Editing a nanobody against a Leptospira HEPN domain protein

Our target is the RiboL-PSP-HEPN domain-containing protein from Leptospira: MNKNIFNEEELNSIIDSFNLELDKLLKHDYGKSEEIEFLATHLYIEQITYYAIGAIDNKLEKLNTLKLSFSKIIQLLELISEDIPFIKRYIPLIKELNNIRNEIAHKIGYSKEKTSNFIEKLSKFRYSSFKNPKNLIKKQTDYLKLFKIDYAYNVVVFTVTSEKLHKKIEDMDKILKNPFKDVEIL

Here is the starting nanobody, numbered sequentially along its chain: QVQLQESGGGLVQAGGSLRLSCAVSGSTVSDYNMGWYRQAPGKQREFVASIFLFGSTDYRDSVKGRFTISRDNAKNTVYLQMNSLKPEDTAVYYCNAYALRESGSFRLYMYWGQGTQVTVSS

Computed backbone of the complex, before any changes:
Amino acid sequence: MNKNIFNEEELNSIIDSFNLELDKLLKHDYGKSEEIEFLATHLYIEQITYYAIGAIDNKLEKLNTLKLSFSKIIQLLELISEDIPFIKRYIPLIKELNNIRNEIAHKIGYSKEKTSNFIEKLSKFRYSSFKNPKNLIKKQTDYLKLFKIDYAYNVVVFTVTSEKLHKKIEDMDKILKNPFKDVEIL
Amino acid sequence: QVQLQESGGGLVQAGGSLRLSCAVSGSTVSDYNMGWYRQAPGKQREFVASIFLFGSTDYRDSVKGRFTISRDNAKNTVYLQMNSLKPEDTAVYYCNAYALRESGSFRLYMYWGQGTQVTVSS
């Protein structure tokens, strides 16, 4: 009943948890290879998406135990952000990132054309978290760090401010109760 | 340092209108996701409306179509236009702002105003 009603203590807890995750992100310097940066970015975005969904409804904390594919997690986010343009704008880039991550995981090599094109898209992306995002870039793969921080900021803001998210939780329950309809090997 | 000051509350009859203002000082309003919340006596504070970066908005279902949130960057102010007011809208209305601020490291901060009373009589 009361999940659509703002609870200040719950909001502060979510903000505190986000700040702890941001601290972890800023302490980790993966700066080794492009492949590692892409894999780390994909993992972080997946973790933030689970975290955001779980923060709204404790029943959804078990998403990790369901071993849903990231494609299914993106579908859940897409459903709950359908009419929230500032979140929806990330979905095409997250889908593309997932495809690039799959190529890295499945091949001896990966397409430098695809990674370069993706980073170019990130360089043109309109970041909401940073006044001067290009001033934070020392190397082109830094756009991956910028993107995941900006995503995390806006997803957290969405999760704590959107009454629509609570209405879409019922739809997610329907999806989760039939997890094997489109079974994928993880 | 960042301060939010609400104004424009008052007593109004059902069916009337009010416009709430939230003046931002110590920072620039366009750098924030801004929101309005309300709290009736004996109840928890509840979401009313948000205006996000790039201008998209979200509303509590019970106020959609009656309330409009807007931002005036030149006046550094966020507004809540409240039309077709009902006794159920009686509450203290709070403005808030979310910002990612750098202070040694990046952190998400939330700021609140002091609140303004809206009373809707039948």

Every structure and binding effect we discuss is a computer prediction, not a measurement.

We begin in the binder's CDR2 with S56->D, at a serine that has no lasting contact with the target. The result is a large predicted gain. The aspartate forms a salt bridge with target R126, and the nanobody shifts, bringing framework residues Q44, R45 and F47 against target E163, T161 and P85. The gain may owe more to this new seating than to the charge pair itself. This mutant becomes the current lead.

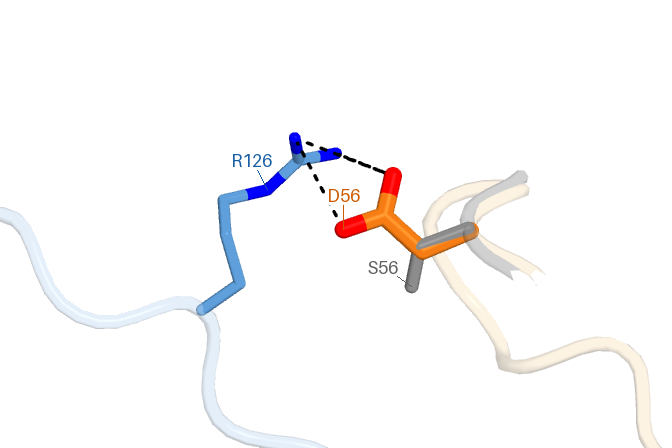
S56->D near target R126, with the old binder laid onto the new pose, the old side chain gray, the new one orange and target residues blue. These views use one predicted model apiece and draw its polar contacts as dashes; the discussion ignores those that don't recur across predictions.

Now to CDR3, for L100->D. This leucine sits among target F18, L22 and Y153, from helices, and S129 and F130, from a loop. Predicted binding is greatly reduced. The aspartate only grazes target S129 and Y153, the pose moves, and binder N33 loses its hydrogen bond to Y153. Putting a charge in such an oily pocket probably costs hydration while giving up hydrophobic contact.

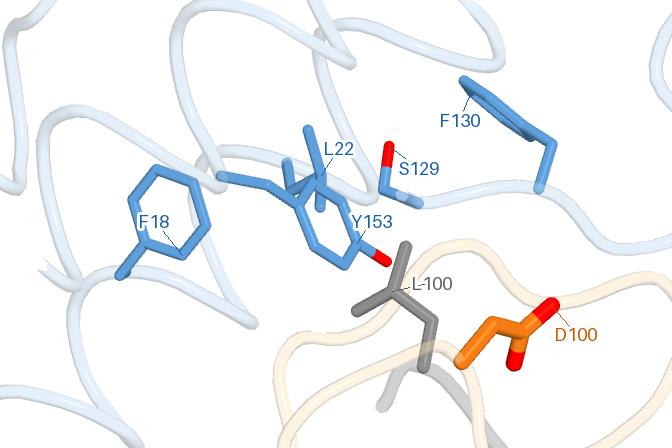
L100->D among target F18, L22, S129, F130 and Y153.

The next mutant is D31->H/N33->A/L100->T. In CDR1, D31 makes a salt bridge with target K131, and N33 hydrogen-bonds to target Y153 and the S128 backbone. L100 occupies the pocket we just saw. Together they give a predicted loss, in a different pose. The histidine finds no stable partner, and the alanine just brushes target V157. The threonine bonds to the target's S129 backbone and touches Y153, but leaves the rest of the pocket. Any of these changes could contribute.

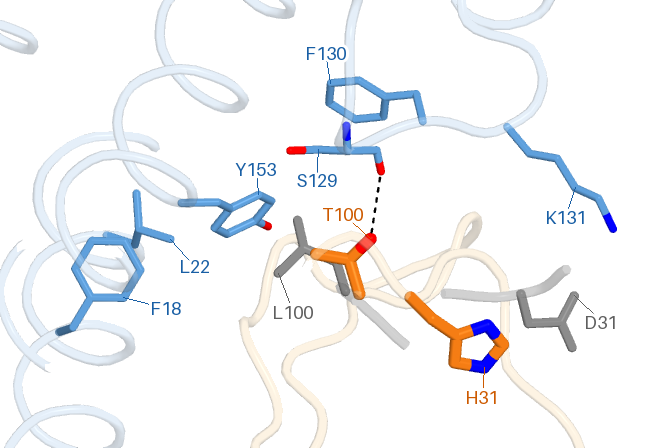
L100->T and D31->H, with target F18, L22, S129, F130, K131 and Y153.

Consider Y98->F/S105->M/F106->H, all in CDR3. Y98 lies against target Y153 and V157, S105 skims target D23, and F106 rests on target L26 and F130. Here predicted binding is sharply reduced, and the pose shifts. F98 contacts target V157 and T161 and makes a backbone hydrogen bond with Y153, while M105 holds on to nothing. H106 keeps target L26 but loses F130. A polar ring may suit that hydrophobic patch poorly, though we cannot separate the edits.

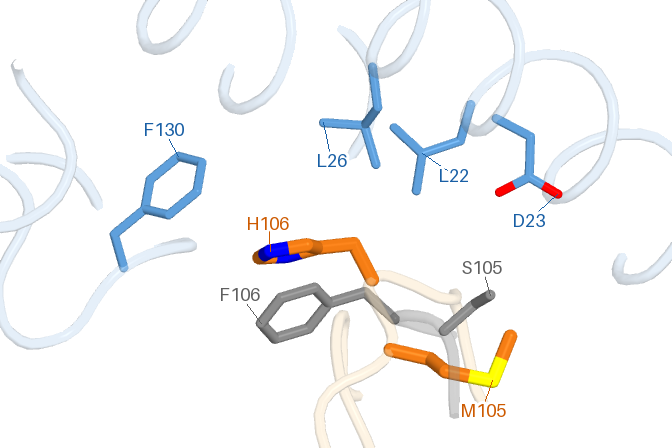
F106->H and S105->M beside target L22, D23, L26 and F130.

What about Y98->H alone, replacing the tyrosine that leans on target Y153 and V157? Predicted binding is improved. The histidine keeps both neighbors and adds hydrogen bonding to Y153, including through backbone. Binder A99 also gains a backbone hydrogen bond with that tyrosine, and binder L100 pairs its backbone with that of target S129. A smaller, polar ring seems to let CDR3 settle more snugly. We carry H98 forward in the current lead.

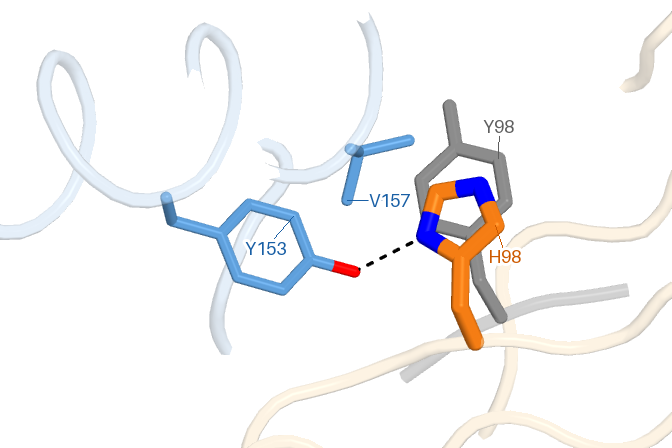
Y98->H next to target Y153 and V157.

With S105->N, we return to the CDR3 serine that lightly touches target D23. Predicted binding is unchanged. The asparagine makes the same glancing contact, so this position probably contributes little with either small polar side chain. We keep the serine.

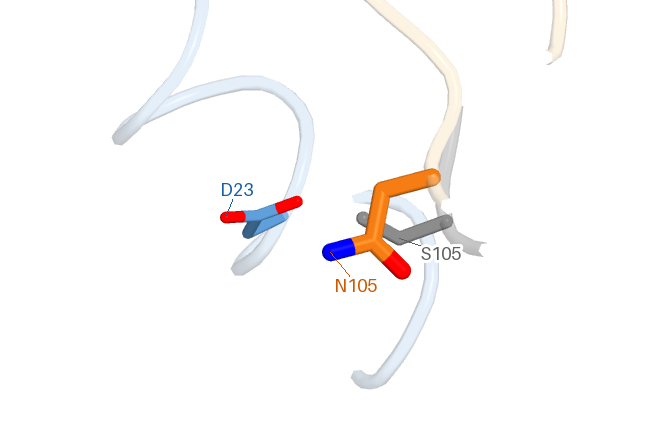
S105->N near target D23.

Over in CDR1, S30->Q lengthens a side chain that just reaches target K131. There is neither a predicted gain nor a loss. Glutamine engages the lysine no more closely, and new framework contacts with target T161 and E163 bring no evident benefit. The current lead stands.

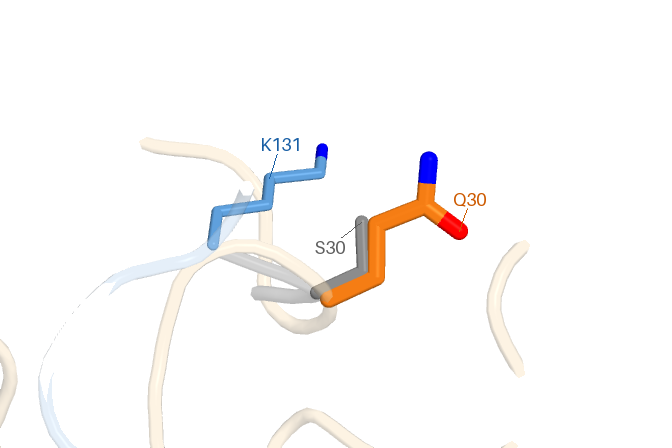
S30->Q near target K131.

F54->L takes us to a CDR2 ring that lies against target R89, R126, Y127 and S128, with a backbone hydrogen bond to R126. Predicted binding stays about level. The leucine retains only a faint touch on R126, but in the framework, binder F47 meets target P85 and binder R60 forms a salt bridge with target D83. Those contacts may compensate, or the ring may matter less than it appears to. The edit is not kept.

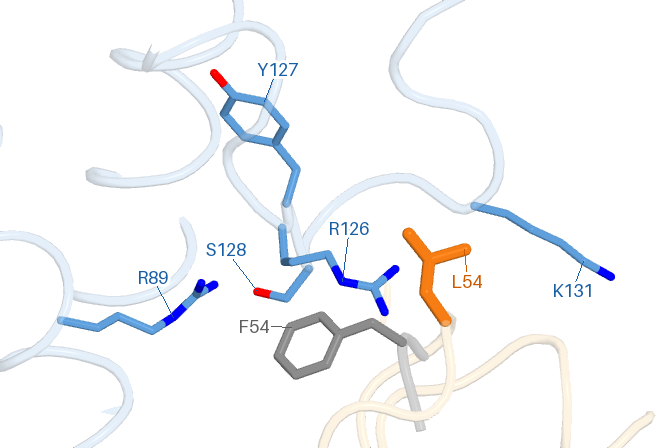
F54->L with target R89, R126, Y127, S128 and K131.

Next is L108->S in CDR3. The leucine nestles against target I15, F18 and Y153, and makes a backbone hydrogen bond with target N19. The predicted loss is large. Serine makes only fleeting contacts, the pose shifts, and binder F106 and R107 come away from target F130 and N19. The leucine likely anchors this stretch of CDR3 on a hydrophobic surface that serine is too small and polar to cover.

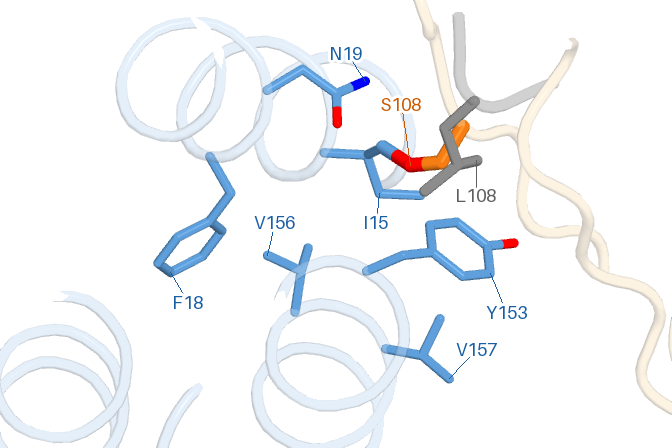
L108->S among target I15, F18, N19, Y153, V156 and V157.

Now take L53->F/F106->L/M110->L. In CDR2, L53 touches target F130 and K131. In CDR3, F106 contacts target L26, F130 and L136, while M110 meets target V157 and V160. This combination brings a predicted gain. F53 extends its reach to target S128, L106 trades target L136 for L22, and L110 trades target V157 for L11. Binder S30 also gains a backbone hydrogen bond with target K131. All three positions stay hydrophobic, so a better fit of shapes is plausible, though no single edit can take the credit. All three enter the current lead.

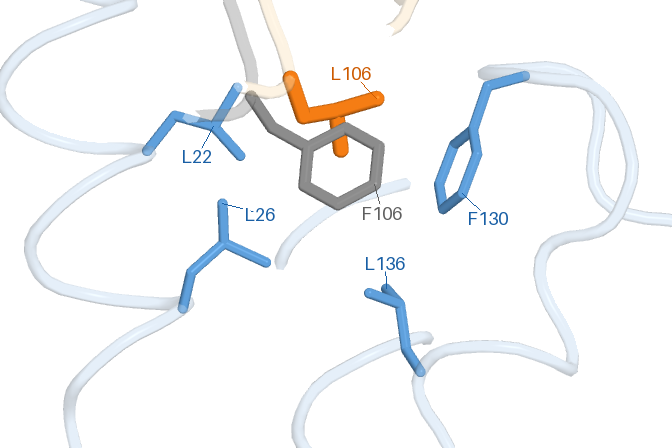
F106->L with target L22, L26, F130 and L136.

In L100->S, we edit the leucine that fills the pocket of target F18, L22, F130 and Y153 and pairs its backbone with target S129. Predicted binding is reduced. Serine still meets S129 and Y153, but the other pocket contacts and the backbone pairing disappear as the pose shifts. Even without a charge, a small polar residue appears to leave too much of the pocket empty.

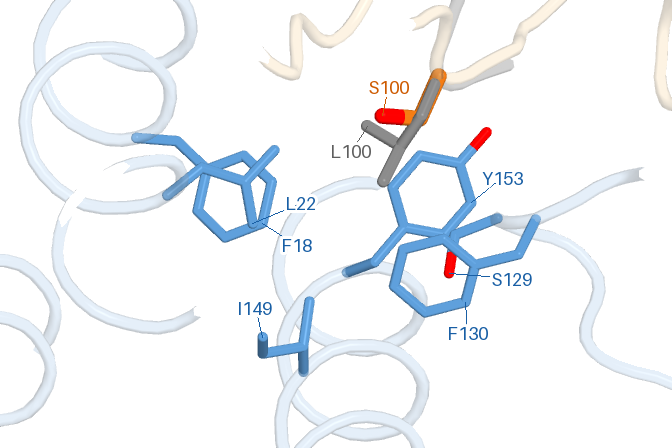
L100->S amid target F18, L22, S129, F130, I149 and Y153.

L100->V puts a shorter hydrophobic side chain in place of that same pocket leucine. The outcome is a predicted loss. Valine keeps the same target neighbors and the backbone bond, so the local contacts do not explain it. Farther away, binder L110 parts from target L11. Perhaps valine, which branches close to the backbone, fills the space less fully. Leucine stays.

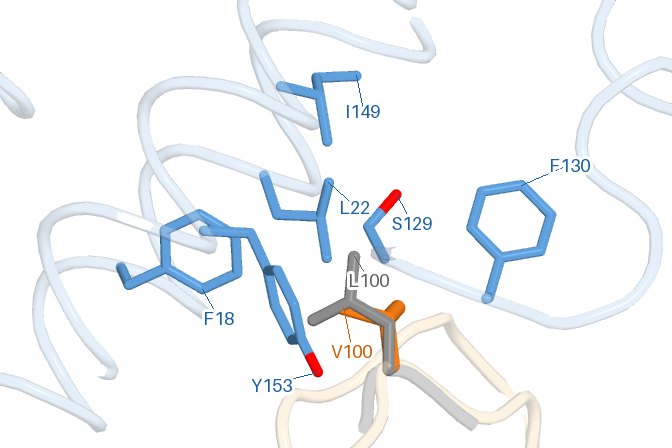
L100->V amid target F18, L22, S129, F130, I149 and Y153.

The mutant F54->V/H98->F/L100->T spans CDR2 and CDR3. F54 contacts target R126 and S128, H98 hydrogen-bonds to target Y153 and touches V157, and L100 sits in its pocket. Predicted binding is heavily reduced. In a shifted pose, V54 merely grazes target K131, F98 keeps its neighbors without the hydrogen bonds, and T100 holds only target S129. The emptied pocket fits what we have seen at binder position 100, but the other edits may share the cost.

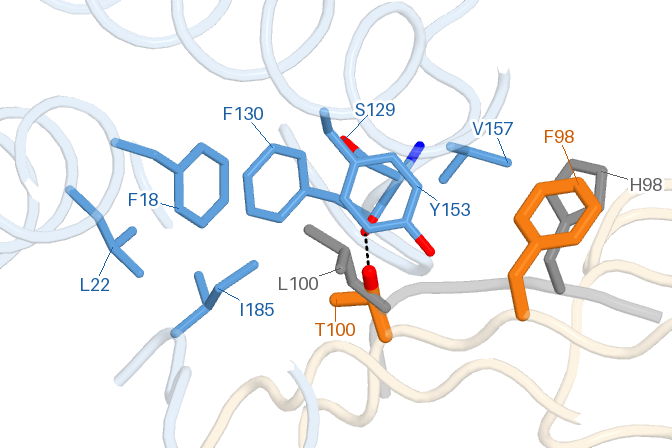
L100->T and H98->F, with target F18, L22, S129, F130, Y153, V157 and I185.

Back in CDR1, N33->D replaces the amide that links the target's S128 backbone to its Y153. We get a predicted loss. Aspartate keeps the bond to Y153 but drops the one to S128, and binder H98 also loses a hydrogen bond to Y153. Asparagine can both donate and accept hydrogen bonds, whereas charged aspartate only accepts, which may explain why the network frays. We stay with asparagine.

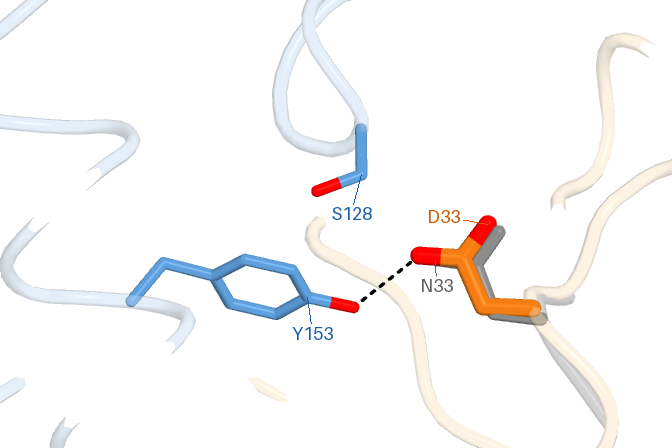
N33->D beside target S128 and Y153.

D56->G removes the CDR2 side chain that forms the salt bridge with target R126. Predicted binding is essentially unchanged. Glycine makes no persistent contact, so the bridge appears dispensable in the current lead. Why leaving serine helped so much earlier is not settled by these contacts, and the bridge alone is a doubtful explanation. The aspartate remains.

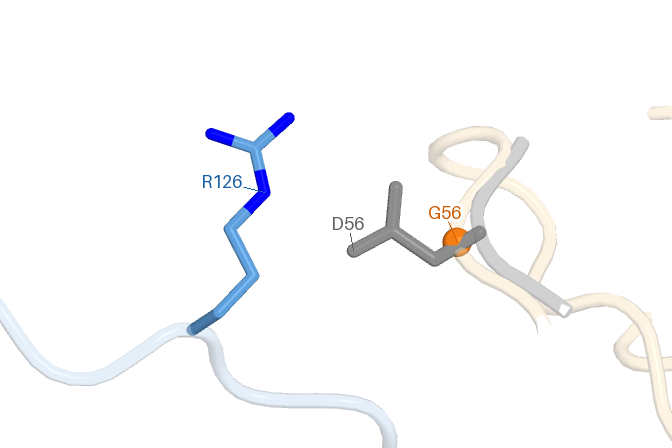
D56->G near target R126.

F52->Y adds a hydroxyl to a CDR2 ring resting against target S128. The edit leaves predicted binding about where it was. Tyrosine keeps that contact and gains no hydrogen bond, suggesting that the hydroxyl is tolerated but has little to do. Phenylalanine is retained.

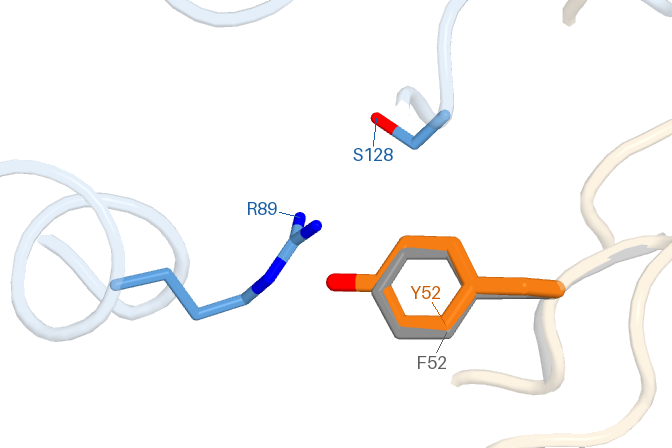
F52->Y with target R89 and S128.

H98->W swaps the CDR3 histidine, hydrogen-bonded to target Y153 and touching V157, for a double ring. A large predicted loss follows. Tryptophan contacts target S128, N154 and V157 but lets go of Y153. Nearby, binder L100 loses target F18 and its backbone pairing with S129. The bulkier ring probably pries this part of CDR3 out of place.

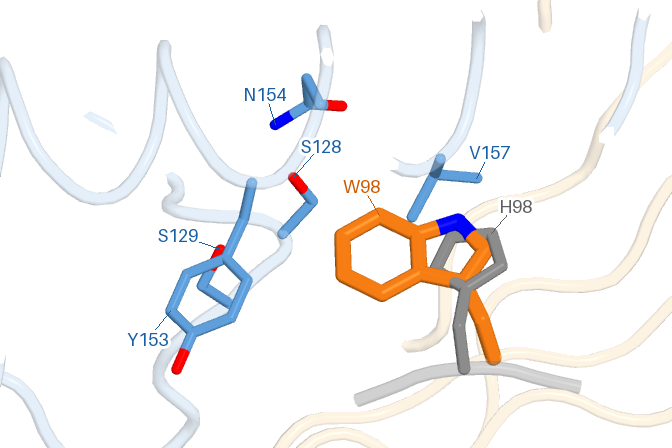
H98->W among target S128, S129, Y153, N154 and V157.

The best design overall therefore carries L53->F/S56->D/Y98->H/F106->L/M110->L, with predicted binding greatly improved over the start and a confidently modelled interface. Here is its sequence: QVQLQESGGGLVQAGGSLRLSCAVSGSTVSDYNMGWYRQAPGKQREFVASIFFFGDTDYRDSVKGRFTISRDNAKNTVYLQMNSLKPEDTAVYYCNAHALRESGSLRLYLYWGQGTQVTVSS

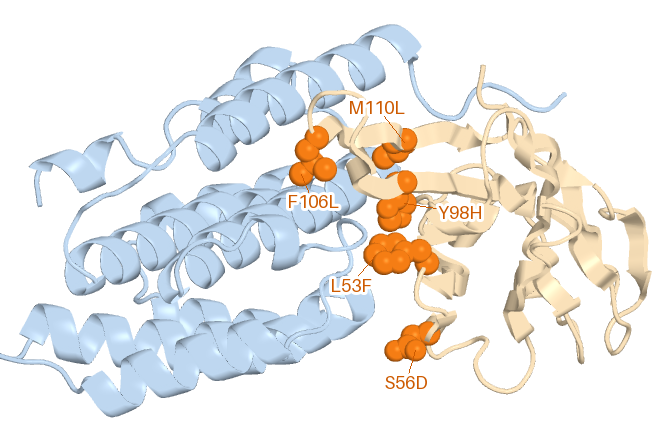
The whole final complex, with the target pale blue, the binder pale orange and side chains that differ from the start as orange spheres.

So what does this target want? The predictions favor hydrophobic CDR3 side chains that fit its helices and the adjoining loop. Leucine is preferred at binder position 100, in the pocket of target F18, L22, F130 and Y153, and at binder position 108, against target I15, F18 and Y153. Leucines at binder positions 106 and 110 and phenylalanine at 53 extend that coverage, though they are supported only as a group.

Around target Y153, the predictions favor compact side chains that hydrogen-bond: histidine at binder position 98 and asparagine at 33. The design also retains salt bridges from binder D31 to target K131 and from binder D56 to target R126, but the first is never tested alone and the second seems optional. Binder positions 30, 52, 54 and 105 each tolerate the single substitution tried.

The changes to avoid, by these predictions, are shortening binder L100 or making it polar or charged, shrinking binder L108 to serine, placing tryptophan at binder position 98, and turning binder N33 into an acid.